Q: How does a small helical binder cover an exposed greasy patch while also satisfying the charges around it? The site is on an archaeal GTP-binding protein, where methionines and aromatic rings lie next to several lysines.

The target sequence is: MGDPQSVHIKMVIIGDGAVGKTSIAKRYLREGYRKEYIRTIGADFYMQKRIYGLELDSFTIHWMIWDLSGQATFNNVRKMFYKGAKAALLVFDISRPETYYNLPNWINEFWQKAGGSYPFVLVANKSDLRGTEYDNVPRSSGKKYAKILSEYAGFEVPCIETSALENWNIDESFRKLTNVIFEWAKRASLI

The starting minibinder, with 65 residues, is: SVEEFKRLYEELIKEFSPEEQPVLREMVDLEERMWFEGINVDEKLRRWSELLKELIRLLEEREKQ

The two are predicted to dock like this:
Amino acid sequence: MGDPQSVHIKMVIIGDGAVGKTSIAKRYLREGYRKEYIRTIGADFYMQKRIYGLELDSFTIHWMIWDLSGQATFNNVRKMFYKGAKAALLVFDISRPETYYNLPNWINEFWQKAGGSYPFVLVANKSDLRGTEYDNVPRSSGKKYAKILSEYAGFEVPCIETSALENWNIDESFRKLTNVIFEWAKRASLI
Amino acid sequence: SVEEFKRLYEELIKEFSPEEQPVLREMVDLEERMWFEGINVDEKLRRWSELLKELIRLLEEREKQ
């Protein structure tokens, strides 16, 4: 029985306002997390220890999560939130196409300010609206974009449909993120 | 690692004025301690938030000039 690795991962949750970033974080974390709302920039901070099993191994992950929902006024302040981040959830709202079309701006900000092409998961949130008049960004659009991003990045960029309202696939989003983080780290000879 | 964490912030700190840099250095130290020590996180985060308010105030004053 090998000793489980304990890793510290800073990450960000990013995307346009009102796409459900805060709800996703709260659904995943449930309890035992620390939270502070930072009114000056409309950001939330969360910290939690989680234990994951990855096939034949187990790992302890110490999450430091910044939920960047506000519109920070200063570029160097925004850099602070991204520094040290090795992962992201990039969230859009399937009912609002502009949040999907804005994704390249968020990807560019993340990679530029984090200082590297680090892993992320593309999250198509509010999937409870599928089949309604608000079903405005097809499932295929997110999957196709994720495939293009994976080819460009040289590592997997998953796309997953979620609903924070109905608690669909929230845990799976973080599990996929964890998987991509470890595969990325192995290729970079970090683990 | 602690060394990697601090190294990433060194270049960022240089983008701030001499008046702003001490505020940022304390914020980085608090973030590191919250991250690796995990003790008194609520207190440290409140202090971090207060420092962020001061940093933004200083930045706003500098921009007006």

A: Such a site calls for nonpolar side chains that fit the patch and acidic ones that can reach the lysines. Binder L12, L24, M27 and W48 gather around target M80, while binder E4, E15 and E31 form salt bridges with target K86, K79 and K10, respectively. All structures and effects here come from computation, not from experiment.

Q: What does F36Y do in the binder's second helix?

A: Predicted affinity is about the same. F36 rests against target H8, a contact that tyrosine does not hold steadily. Binder D42 gains a salt bridge with target R34, which may compensate. The parent sequence, meaning the best design so far, keeps F36.

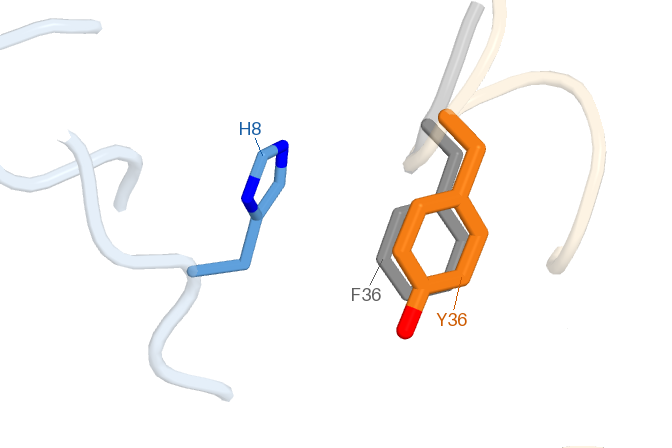
F36Y near target H8, with the old side chain in gray, the new one in orange and target residues in blue. These views use one predicted model apiece and draw its polar contacts as dashes; a bond that most other predictions lack is treated as absent in the text.

Q: What about Y9N+W35A+L45R, one mutation in each helix?

A: The modelled interaction gets far weaker, and the mutant has no reliable placement. In the parent sequence, Y9 hydrogen-bonds to target K10, W35 covers target H8, I9, K10 and M64, and L45 meets target E36 and F45. Lost packing is a plausible cause, but no single mutation can be blamed.

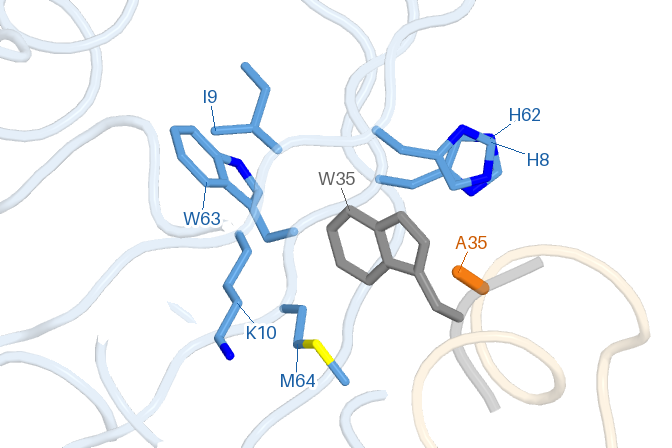
W35A, laid onto the earlier pose, with target H8, I9, K10 and M64.

Q: And S49K, in the third helix?

A: It leaves predicted affinity essentially unchanged. Serine only grazes target E36 and I38, whereas lysine lies against both and pairs with the E36 charge. Exposed salt bridges compete with water, which may be why this one adds so little. S49 stays.

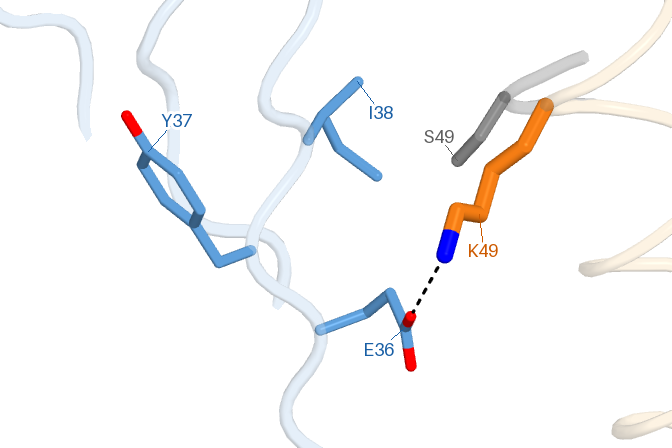
S49K beside target E36, Y37 and I38.

Q: How does F36Q+L45R+L55F fare?

A: Predicted affinity is much lower, with no dependable binding geometry. Polar groups replace the nonpolar side chains facing target H8 and F45, and a larger ring replaces L55 near target V77. Their effects cannot be separated here.

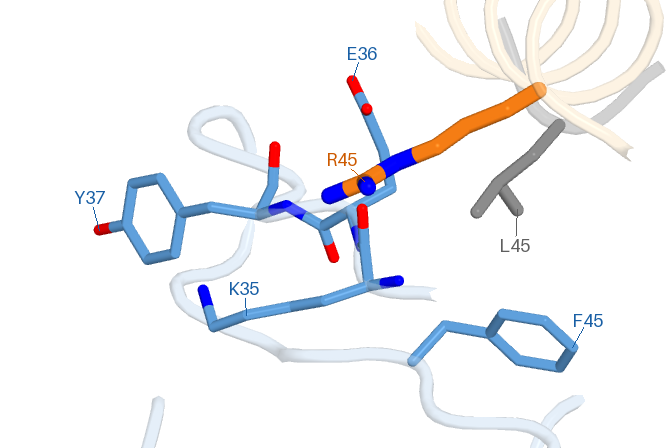
L45R, laid onto the earlier pose, with target K35, E36, Y37 and F45.

Q: What happens with W35L, in the second helix?

A: The modelled interaction gets stronger. Leucine gives up tryptophan's contacts with target I9 and K10, keeps those with H8 and M64, and adds a backbone hydrogen bond to H8. Binder E31 also gains a hydrogen bond to target W66. The smaller side chain may let the helix settle better against the target's strands. W35L joins the parent sequence.

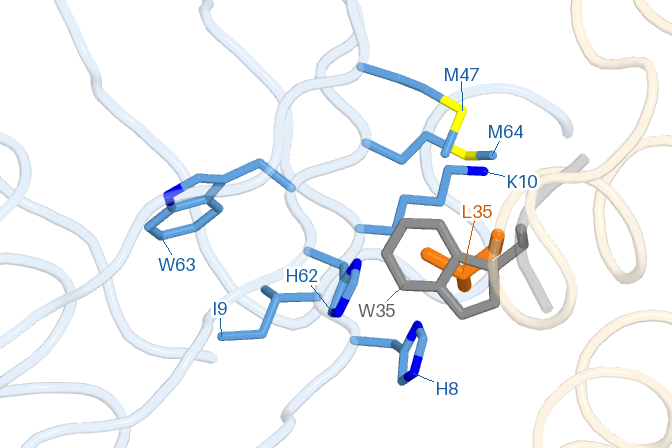
W35L among target H8, I9, K10, M47 and M64.

Q: What does L45F do on that background?

A: There is no real change in predicted affinity. The ring keeps leucine's contacts with target E36 and F45 and extends to target I38 and W66. However, binder D42 comes close to target E36, and repulsion between the acids may offset the extra packing. Leucine is retained.

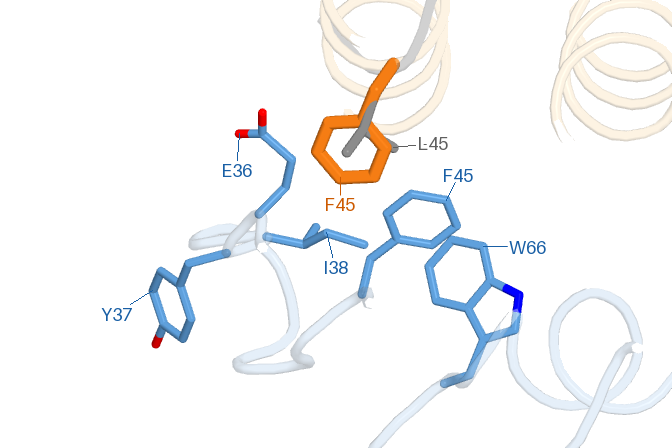
L45F with target E36, I38, F45 and W66.

Q: And E31D, which shortens an acid in the second helix?

A: Predicted affinity is far lower. Aspartate still pairs with target K10, but loses glutamate's packing against target M64 and its hydrogen bond to target W66. This position apparently needs reach as well as charge.

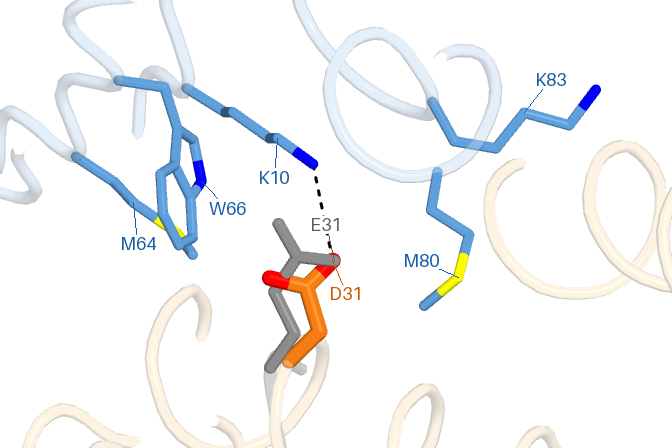
E31D with target K10, M64 and W66.

Q: What comes of L8E, in the first helix?

A: The modelled interaction holds about level. Leucine only skims the target here, while glutamate hydrogen-bonds to the backbone of target G84 and makes a salt bridge with target K86. The cost of stripping water from the acid may cancel these gains, and the mutation is not kept.

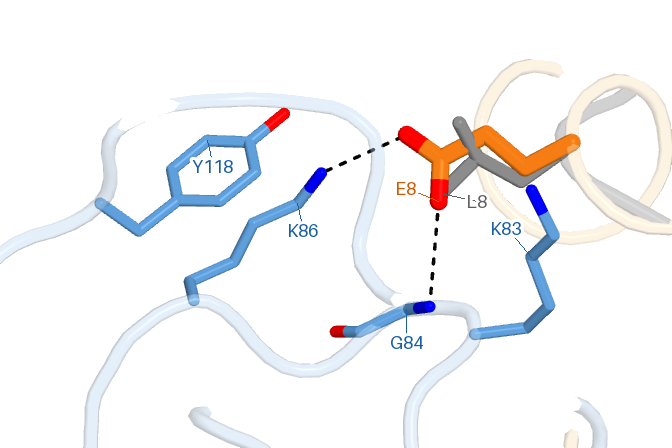
L8E near target K83, G84 and K86.

Q: How about L24P?

A: This mutant's predicted affinity is much lower, and its position on the target is uncertain. L24 touches target M80 from within the second helix. Proline lacks the backbone amide hydrogen that a helix uses, so it probably distorts that segment.

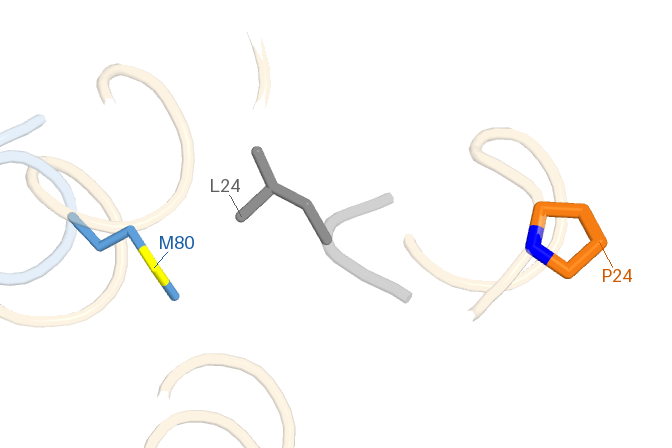
L24P, laid onto the earlier pose, beside target M80.

Q: What is the effect of E15K+L24F+L45G?

A: The modelled interaction becomes much weaker, and no convincing complex emerges. E15K puts a positive charge where an acid pairs with target K79, L24F adds bulk beside target M80, and L45G removes the side chain that meets target F45. Any of these could contribute.

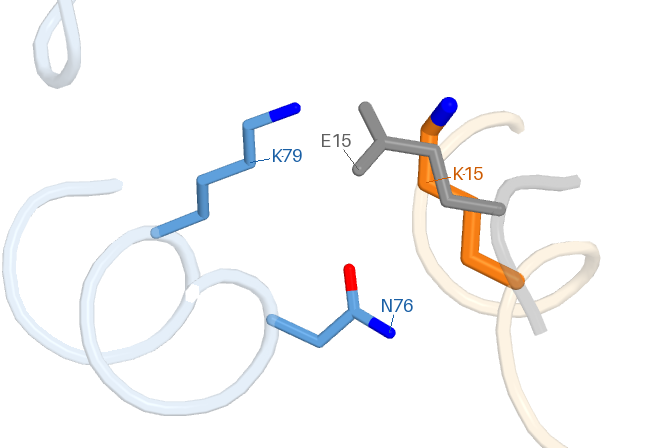
E15K with target N76 and K79.

Q: And Y9F, in the first helix?

A: Predicted affinity is far higher. Tyrosine hydrogen-bonds to target K10 and to the backbone of target M80 and K83. Phenylalanine forfeits those bonds and lies against M80 and K83. Perhaps burying the hydroxyl costs more than its bonds repay, though the contacts alone do not explain so large a gain. The parent sequence now carries Y9F+W35L.

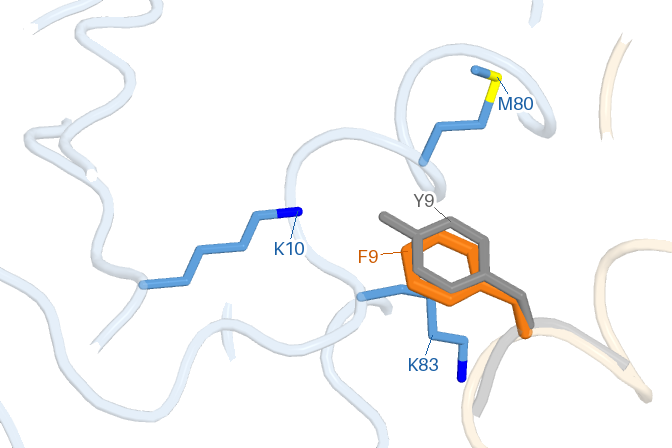
Y9F with target K10, M80 and K83.

Q: What does E63A do, near the end of the third helix?

A: Predicted affinity hardly moves. Glutamate and alanine both just brush target F74, so there seems to be little to gain or lose. The parent sequence stays as it is.

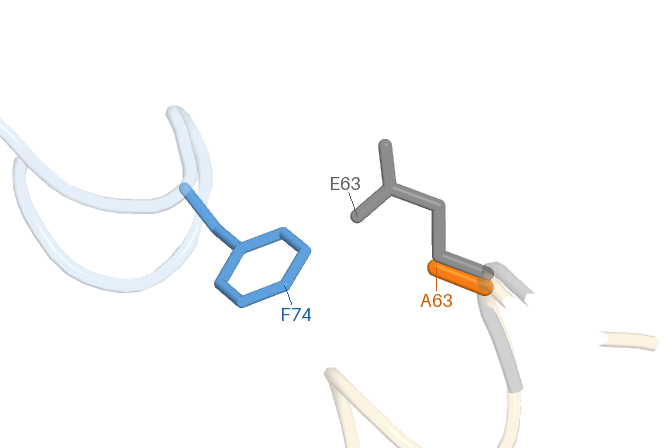
E63A near target F74.

Q: What about F16A, in the loop after the first helix?

A: It makes the modelled interaction far weaker. The ring leans on target N76, whereas alanine finds no lasting partner. Binder L12 also loses contact with target K83, and binder L24 with target M80, suggesting that the ring supports the surrounding packing.

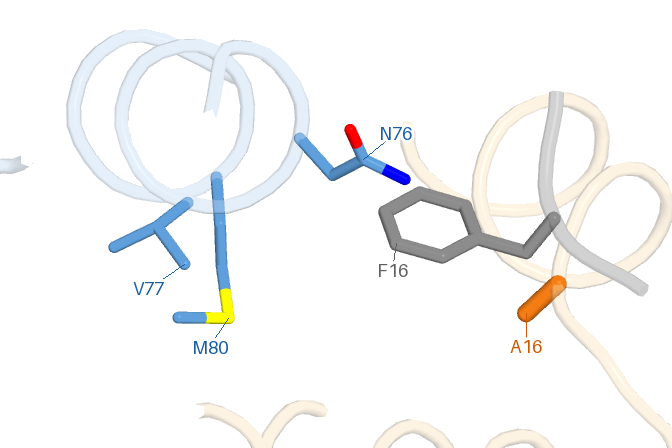
F16A with target N76, V77 and M80.

Q: How does F36Q fare by itself?

A: Predicted affinity is much lower. Glutamine scarcely reaches target H8, and the binder shifts, losing contacts with target G84, N76 and T40. Since tyrosine is tolerated without a steady H8 contact, an aromatic ring here may matter more than that particular contact.

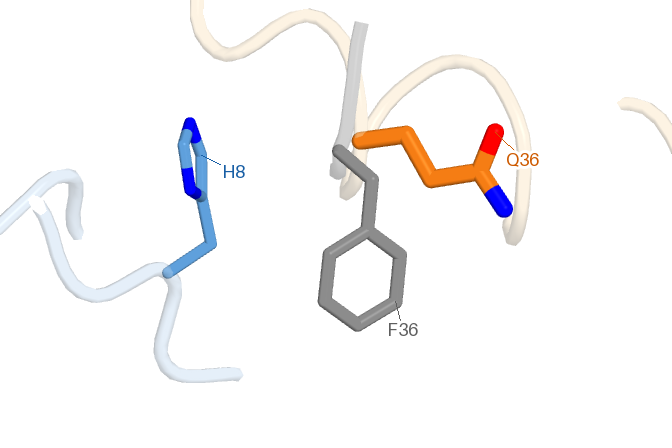
F36Q beside target H8.

Q: And R62P, in the third helix?

A: The modelled interaction gets much weaker. Arginine has only a glancing contact with target N76, and proline has no steady one. Yet the binder moves, and its V41 parts from target R34 and M47. Disruption of the helix seems a likelier cause than the lost local contact.

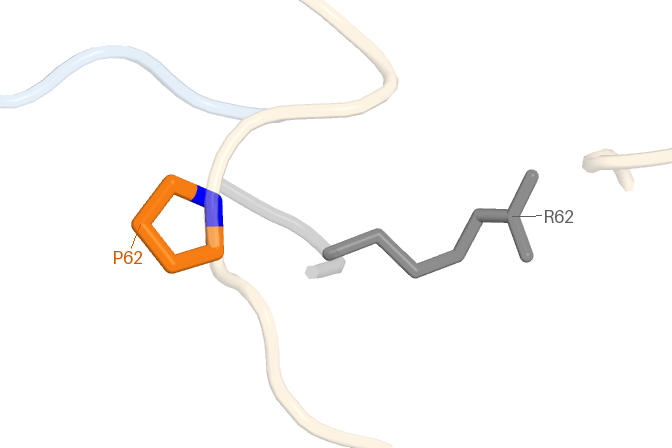
R62P, with the old binder laid onto the new pose and no target residue close enough to draw.

Q: What happens with L24V+E32A+E63A?

A: Predicted affinity is higher. Valine keeps leucine's contact with target M80, and binder F16 now reaches that methionine too. Position 32 has no stable target contact before or after, and position 63 still only brushes target F74. E63A alone is neutral, which points toward the other mutations or the combination, without singling one out. All three enter the parent sequence.

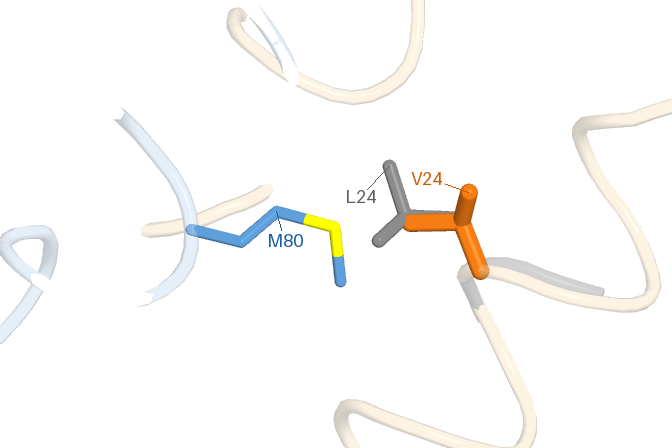
L24V beside target M80.

Q: What does V24Y+L45W+E60F do?

A: The modelled interaction is far weaker. Y24 still meets target M80. W45 keeps target F45 and trades target I38 for R34, K35 and W66, while F60 adds target T40 to its contact with F74. Meanwhile, binder F16 loses target M80 and binder F5 loses target G84. The larger rings may together disturb the fit, but their individual roles are unresolved.

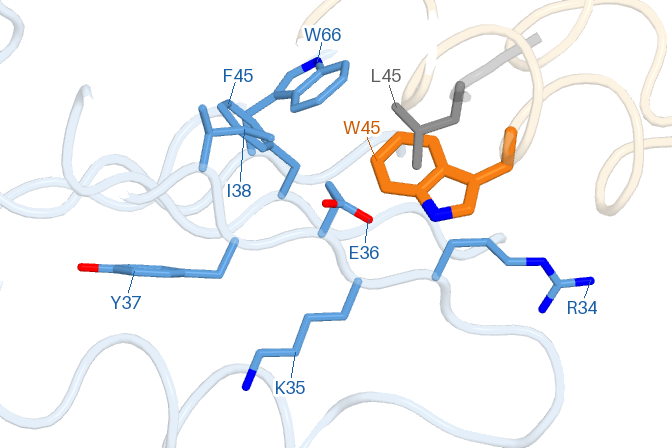
L45W with target R34, K35, I38, F45 and W66.

Q: Which design comes out best overall?

A: It is Y9F+L24V+E32A+W35L+E63A, whose predicted affinity is far higher than that of the starting binder.

Its sequence is: SVEEFKRLFEELIKEFSPEEQPVVREMVDLEARMLFEGINVDEKLRRWSELLKELIRLLEERAKQ

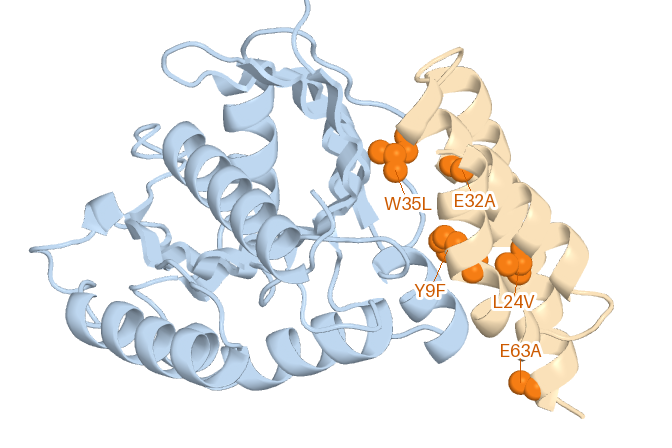
The final complex, with the target in pale blue, the binder in pale orange and side chains that differ from the start as orange spheres.

Q: What does this target want from a binder?

A: The predictions favor a nonpolar cluster around target M80, made of binder F9, L12, F16, V24 and M27, with phenylalanine preferred to tyrosine at 9 and to alanine at 16. Against the target's strands, they favor leucine over tryptophan at 35 and an aromatic ring at 36, with leucine or phenylalanine acceptable at 45. Binder W48 covers target W66 and F81, although no mutant tests it.

Among the charges, binder position 31 does better with glutamate, which is long enough to engage target K10, M64 and W66, and binder E15 pairs with target K79. Extra salt bridges from positions 8 and 49 bring no predicted gain. The predictions argue against helical prolines at 24 and 62 and, less certainly because those mutations come in combinations, against large rings at 24 and arginine, glycine or tryptophan at 45.